Designing a minibinder against hypoxanthine phosphoribosyltransferase

The starting design is a helical minibinder of 92 residues that rests its first two helices against hypoxanthine phosphoribosyltransferase.

Target sequence: MARGLQIKDEESGYNKNLFCIPKHYEEDLERVFIPHGLILDRTERLARDIMQDMGSHHIVALCVLKGGYKFFADLLDHIKALNQNGDKSVPITVDFVRIKSYCNDSPAEKISIVGEELCTLNGKNVLVVEDIIETGRTMKALLSKLKDNEPKTVKVVSLLVKRTHRNPGYRPDYIGFEIPDKFVVGYALDYNEYFRDLNHICILKEKAKEKYRI

Starting binder sequence: GPEELLEAVVEAFKEFGDDVFNGKYSKDDRKKYREKKALLIKRIEVLDKLVDAWEKYKELKKKAKSDDDREKAEKEFQRFMRLLREAINLAF

Computed backbone of the complex, before any changes:
Amino acid sequence: MARGLQIKDEESGYNKNLFCIPKHYEEDLERVFIPHGLILDRTERLARDIMQDMGSHHIVALCVLKGGYKFFADLLDHIKALNQNGDKSVPITVDFVRIKSYCNDSPAEKISIVGEELCTLNGKNVLVVEDIIETGRTMKALLSKLKDNEPKTVKVVSLLVKRTHRNPGYRPDYIGFEIPDKFVVGYALDYNEYFRDLNHICILKEKAKEKYRI
Amino acid sequence: GPEELLEAVVEAFKEFGDDVFNGKYSKDDRKKYREKKALLIKRIEVLDKLVDAWEKYKELKKKAKSDDDREKAEKEFQRFMRLLREAINLAF
């Protein structure tokens, strides 16, 4: 059973004054929730686990287009390093899928292929990379669509998984952190394209939600 | 046309991602590698917006029934074209 680093419901985070915060966000942020160094250490361990399981065959890293992409890049940086330093290297390719914003209610119909088609998945190890999972409904739909391409295996990694009653029991194969159902920004998590230059995952002040609402 | 240009940009960004992670850029040149990784993130961000604009345009155009509907579609097409130019500049 996949286990992330558990962040308890009562966790309040750290004093932001102990961290490097961009001056233009200082009044917007309440606390540093997950410091950047912890994210990086956790991401390295995730890459090791992934390569132990999947590093025997061609890896297709499938980036889900819906926000920031720092986690995707940092995770694959470690995967590349492990691939180069291992006994045997495998090809690593990148592809994209998108979650449509103007689709009907069906999770399957929200999934679109970027470009004409995905690269060939047949016989390859597919790693789906997400920043955060709340309910898992769209991810289940994506996994069902990917079966038609006959991959060797499909596994999902998410930096964050929210503990929420809206999740019917879905868990990805690799979890960075399991967090309470709080509104967080920073690192790979933007809010209306803001906070992409914030390295830590932080709790946003209520006034800031309105300030950056569009 | 614009859809063919979009497909070319998508393939160029996929090839760039493949190059970054298949060891074509040595980590011994850490500055150059860091620059390529930052460019990949930027390309992915632009690609996300570009595809979003295209899909929204197609949806609005398909369902347009009024002059207001057609104006909304035109606004999304202009957004798409701006993002397409940005993506082309990043590809070269």

Binder helix 1 follows the target strand from I92 to F96 and reaches the loop at V114 to E116. Helix 2 covers target L65, Y69 and F96, with salt bridges to target D74, D77, R98, E193 and R196 around them. All structures, gains, losses and ties described here are computed, not measured. Each candidate is made from and compared with the best design so far, called the parent.

1. What does D52Y do in helix 2? Predicted binding is essentially unchanged, and the parent stays. Tyrosine gives up the aspartate's salt bridge to target R98 but still lies against that arginine. Either the bridge contributes little or the ring compensates for it.

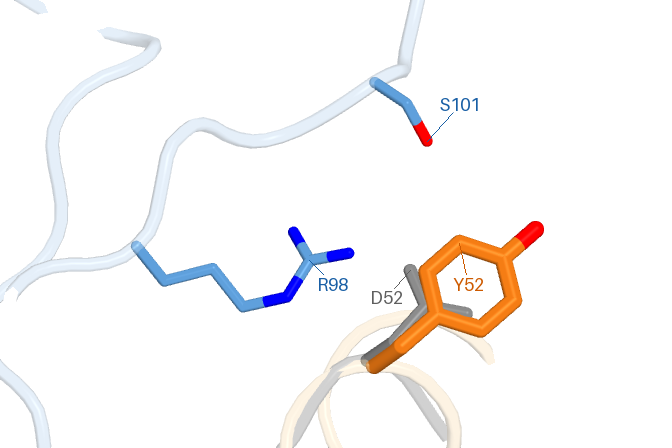
D52Y beside target R98 and S101, with the old side chain gray, the new one orange and target residues blue. Dashes in these pictures mark polar contacts in a single prediction; a bond that most other predictions lack is treated as absent in the text.

2. How does Y25F+I44E+E45R+K49E fare? It underperforms badly in silico and is dropped. The candidate cannot be placed reliably, so only the old contacts offer clues. I44E puts a charge where isoleucine met target Y69, F72 and F96, while E45R and K49E reverse charges that paired with target R196 and E193. Any of these could be costly. Loop residue Y25 bonded to target K80 through its backbone, which phenylalanine shares.

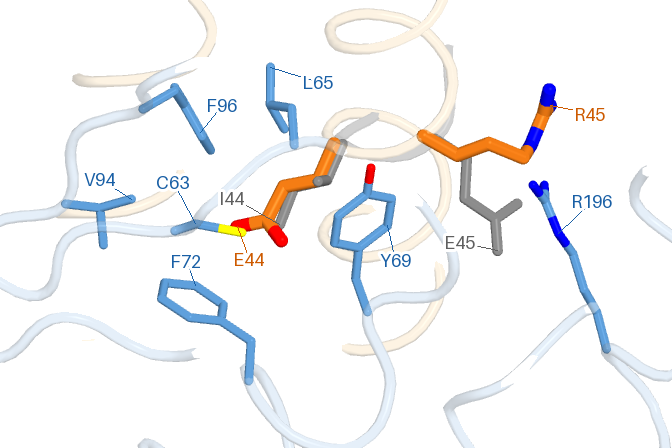
I44E and E45R overlaid on the parent's pose, near target Y69, F72, F96 and R196.

3. What follows from V10I+K27A+D68E+E76M? Predicted binding is about the same, so the parent remains. In helix 1, I10 touches target V114 and G115 as valine did. K27A removes a loop salt bridge to target D77, and the helix 3 positions, 68 and 76, have no lasting target contact before or after.

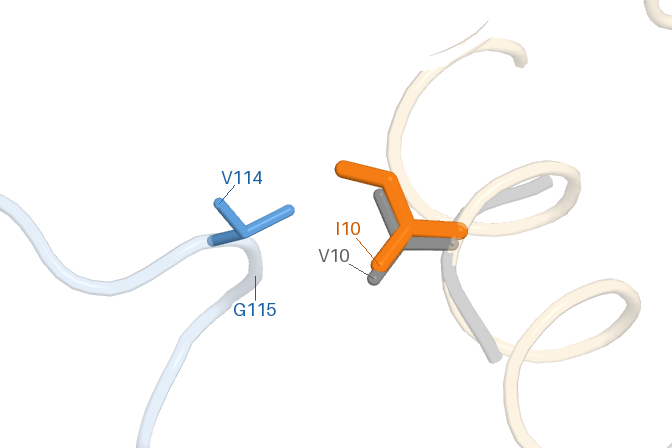
V10I next to target V114 and G115.

4. Does N22I in helix 1 make a difference? Predicted binding is sharply reduced, and N22 stays. Isoleucine still touches target I92 but cannot reproduce the asparagine's hydrogen bond to its backbone, the likely cause of the loss. Nearby, target K80 loses contact with binder F21 and gains a bond to the backbone of binder V20.

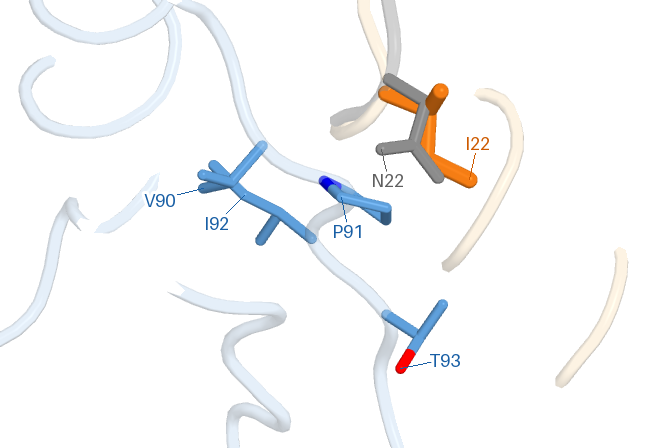
N22I beside target V90, P91, I92 and T93.

5. What happens with I41E in helix 2? The candidate underperforms in silico and is set aside. Both side chains meet target A73, but glutamate brings a negative charge close to target D74, so repulsion is a plausible explanation.

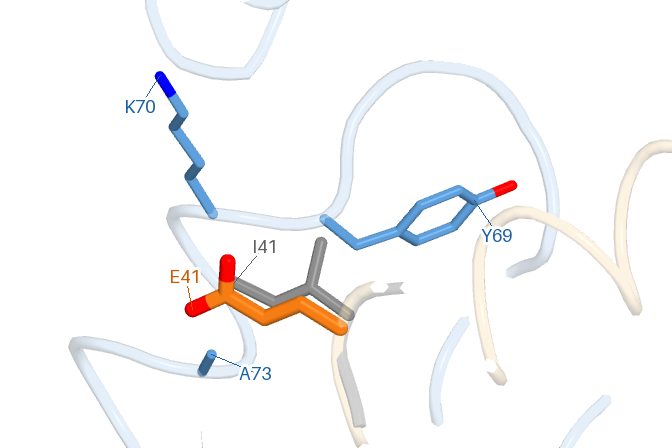
I41E with target Y69, K70 and A73.

6. How does D18T in helix 1 compare? Predicted binding is improved, and this candidate becomes the parent. Like aspartate, threonine rests on target T93 and hydrogen bonds to the backbone of target V94, while binder F21 loses its contact with target K80. These contacts do not explain the gain. Possibly a neutral side chain is cheaper to withdraw from water than a charged one.

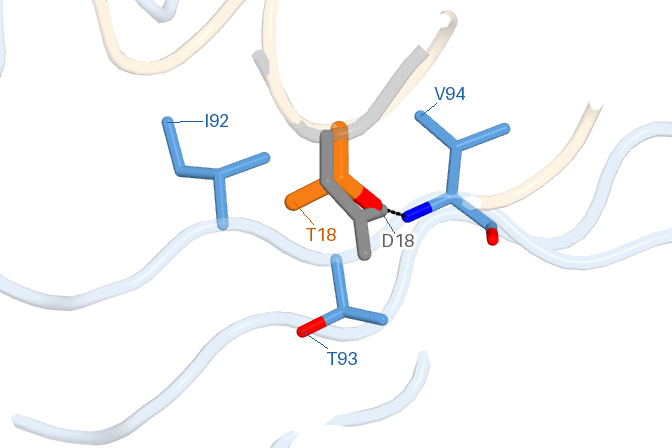
D18T alongside target I92, T93 and V94.

7. What is the effect of F21I+G23D+I41W+E59Y? Predicted binding is greatly reduced, and none is kept. In helix 1, F21 lay against target L76, D77 and V94, whereas I21 meets L76, K80 and I92. The backbone of loop residue D23 bonds to target K80 and Q84, which glycine only grazed. In helix 2, W41 stays on target A73, and Y59 and E55 engage target Y102. However, binder N22 no longer nestles against target I92, and binder K49 loses its bridge to target E193. The disruption seems to outweigh the new contacts, though no single substitution can be blamed.

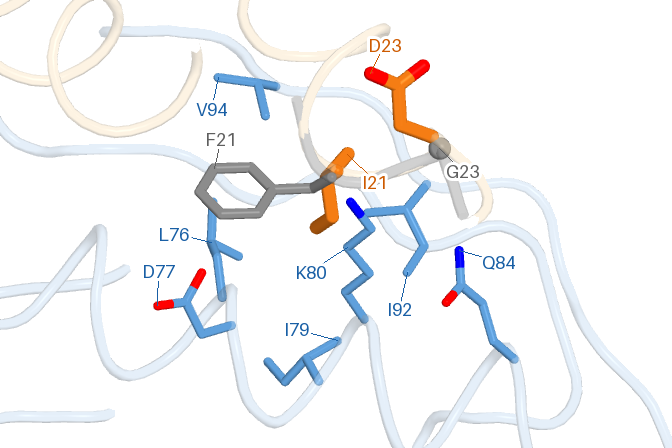
F21I and G23D among target L76, D77, K80, Q84, I92 and V94.

8. Where does K14L+I41A+K49E+D52E stand? It underperforms by a wide margin in silico and is discarded. No dependable bound arrangement emerges. In the parent, K14 of helix 1 pairs with target D95 and bonds to the backbone of target V114 and E117, which leucine cannot do. I41A offers target A73 less surface, K49E reverses the charge facing target E193, and D52E lengthens the partner of target R98. Their effects cannot be separated.

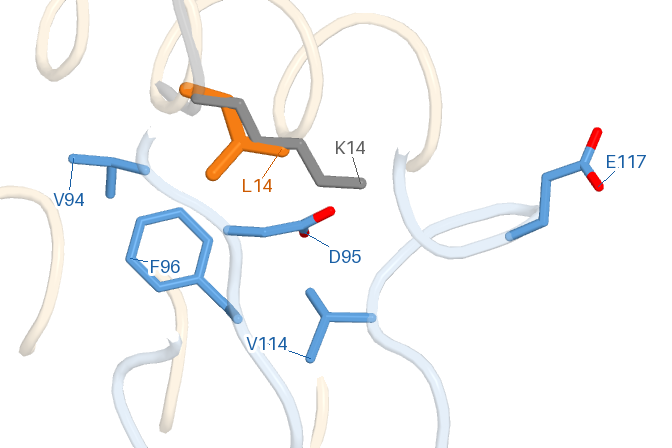
K14L overlaid on the parent's pose, near target D95, F96, V114 and E117.

9. What comes of E7Q+V20L+I44L+D48N? It outperforms the parent in silico, and all four substitutions carry forward. In helix 1, Q7 replaces a like-charge encounter with target E116 by a hydrogen bond to its backbone. The backbone of L20 bonds to target K80, which V20 only brushed. In helix 2, L44 keeps target Y69 and F96 while exchanging F72 for L65. N48 stays against target L65 and trades a hydrogen bond to target Y69 for bonds to R98 and the K66 backbone. Binder F13 also gains target F96, and binder I41 gains target Y69 and K70, while binder Y33 leaves target K80. Less repulsion and a closer fit may both help, but the credit belongs to the set.

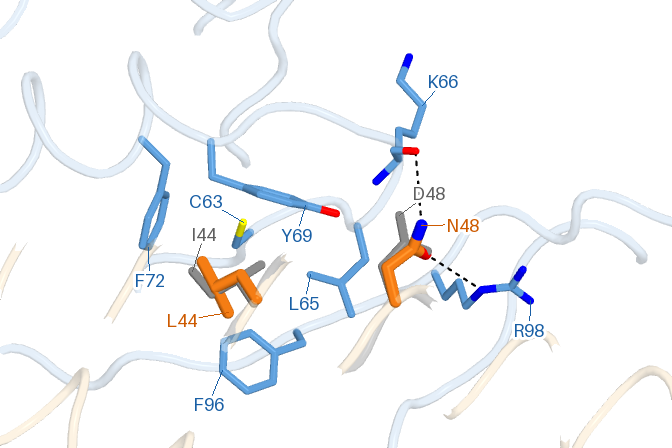
I44L and D48N with target L65, K66, Y69, F72, F96 and R98.

10. What does V10I do alone? It leaves predicted binding effectively unchanged and is not adopted. Isoleucine covers the same target V114 and G115, and binder F13 loses touch with target F96. The extra carbon appears to offer no net benefit.

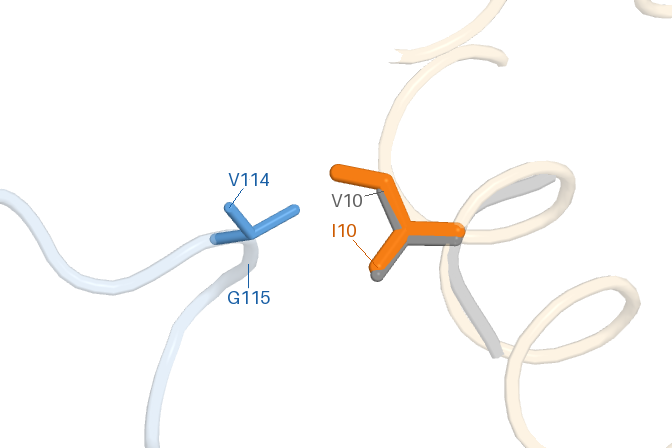
V10I against target V114 and G115.

11. How does L40F in helix 2 perform? It ties with the parent in silico, so L40 remains. Leucine had no persistent target contact, whereas phenylalanine reaches target F72, V94 and F96, and binder F21 gains target A73. The contacts leave it unclear why this added hydrophobic surface brings no advantage.

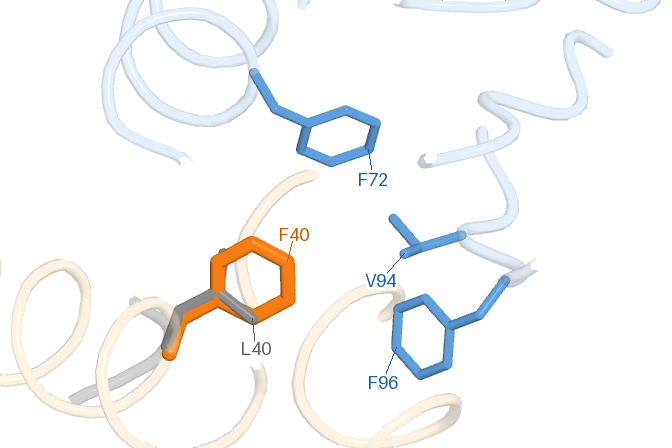
L40F with target F72, V94 and F96.

12. What about G17W in helix 1? Predicted binding is strongly reduced, and glycine is retained. Glycine only skimmed target V94, while tryptophan meets target F72, V94 and F96. Binder F13 loses target F96, and binder F21 and K27 lose target D77. New contacts join binder F21 and Y33 to target K80, and binder E55 to target K100. Such widespread change suggests that the bulky ring shifts how the binder sits.

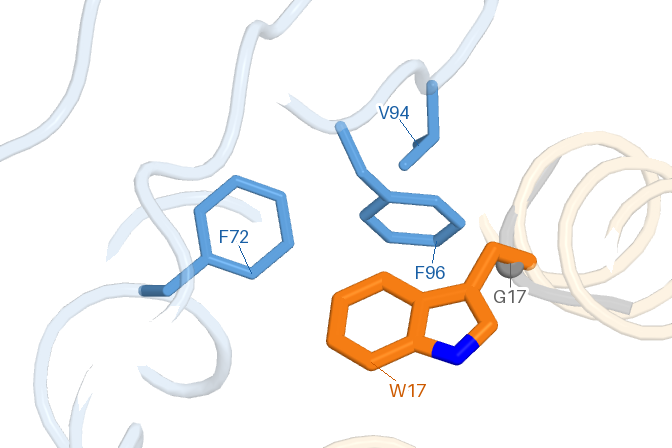
G17W with target F72, V94 and F96.

13. How does helix 2 respond to I41R+K49Y+D52Y+E55L? This candidate underperforms in silico, and the parent stands. R41 bridges to target D74 but sits near the positive target K70 and gives up Y69 and A73, while binder K37 loses target A73 and D74. Y49 contacts target K66, E193 and R196, Y52 moves to target K66, and L55 leans on target R98. The former salt bridges from these three positions to target E193 and R98 are gone, which may add to any cost at position 41.

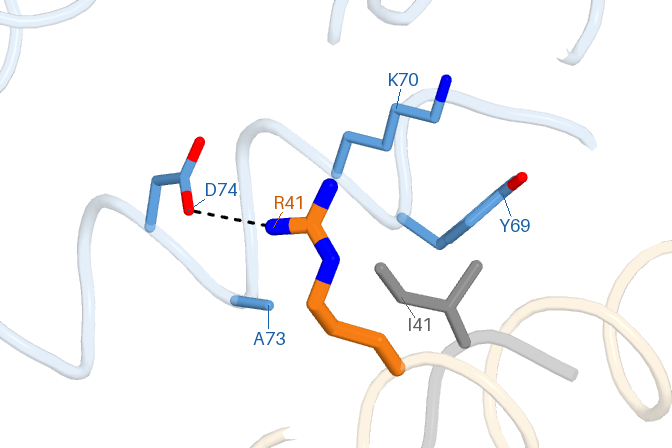
I41R among target Y69, K70, A73 and D74.

14. Does K14I in helix 1 shift the result? Predicted binding is roughly unchanged, and K14 stays. Isoleucine loses the salt bridge to target D95 and the bond to the target E117 backbone, but keeps target F96 and adds G115. Binder Q7 lets go of target G115 and E116, while binder Y33 gains a bond to target K80. The new contacts may offset the lost ones.

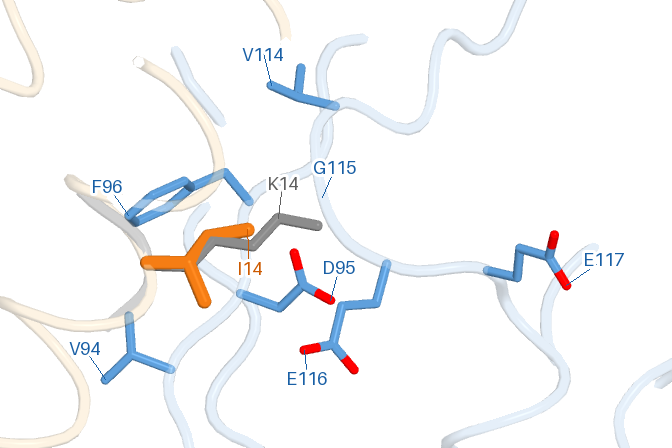
K14I near target D95, F96, G115, E116 and E117.

15. What results from T18F+L20D+N22I+I41S? Predicted binding is much reduced, and the set is rejected. Its position on the target is uncertain. T18F and N22I remove side chains that bonded to the backbone of target V94 and I92. L20D adds a charge where the binder backbone met target K80, and I41S shrinks the residue covering target Y69, K70 and A73. N22I was damaging alone in an earlier parent, so it probably contributes.

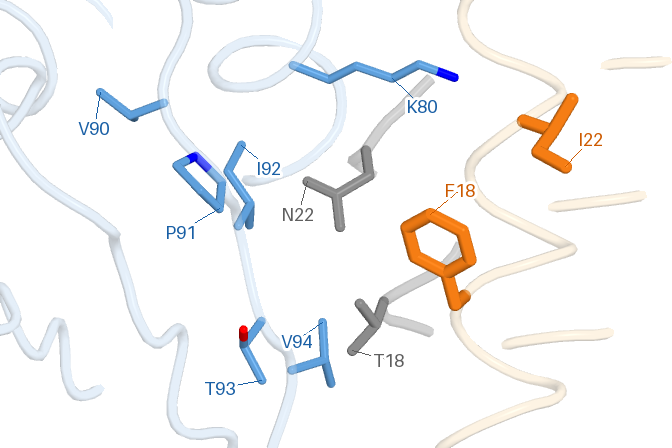
T18F and N22I overlaid on the parent's pose, beside target I92, T93 and V94.

16. What does E55D change in helix 2? The candidate is about level in silico, and the parent is kept. The shorter aspartate preserves the salt bridge to target R98 but loses the contact with target K100 and the hydrogen bond to target S112, suggesting that those add little.

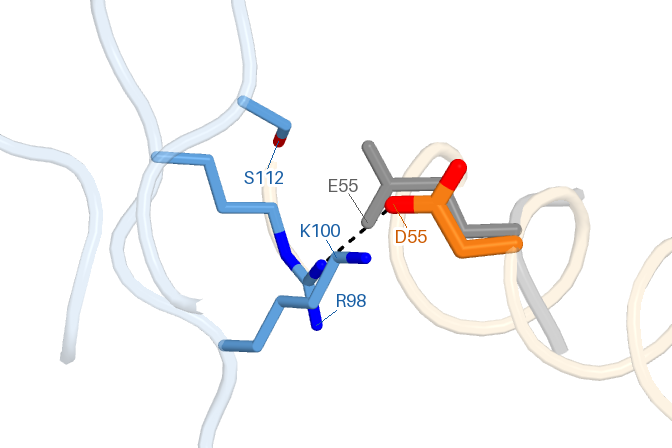
E55D with target R98, K100 and S112.

The best design overall is candidate 9, which carries E7Q+D18T+V20L+I44L+D48N. Its predicted binding is greatly improved over the start, and its interface is modelled with confidence.

Final binder sequence: GPEELLQAVVEAFKEFGTDLFNGKYSKDDRKKYREKKALLIKRLEVLNKLVDAWEKYKELKKKAKSDDDREKAEKEFQRFMRLLREAINLAF

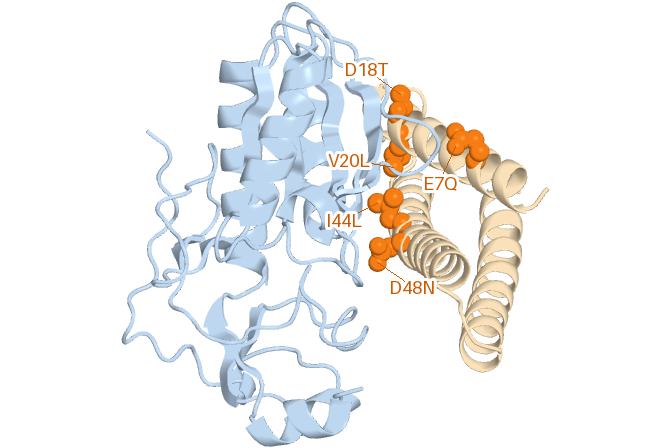
The whole final complex, with the target pale blue, the binder pale orange and side chains that differ from the start as orange spheres.

What does this target want from a binder? Along helix 1, the predictions favor neutral polar side chains, T18 and N22, that hydrogen bond to the target strand's backbone, with tiny glycine at position 17. Single substitutions support each of these choices. In the middle of the interface they favor hydrophobic residues: F21 against target L76 and V94, and I41, L44 and L47 over target L65, Y69, A73 and F96. The amides Q7 and N48 are favored along with L20 and L44, though only as a group, and L47 was never varied.

Around this center, the best design pairs binder K37 with target D74 and D77, E45 with target R196, K49 with target E193, and D52 and E55 with target R98. The salt bridges at binder positions 14, 27 and 52 each appear dispensable, and extra bulk at 10 or 40 brings no predicted gain. The predictions argue against tryptophan at 17, isoleucine at 22 and glutamate at 41. With less certainty, because these came in combinations, they also disfavor replacing F21, placing a charge at 44, and reversing the charges at 45 and 49.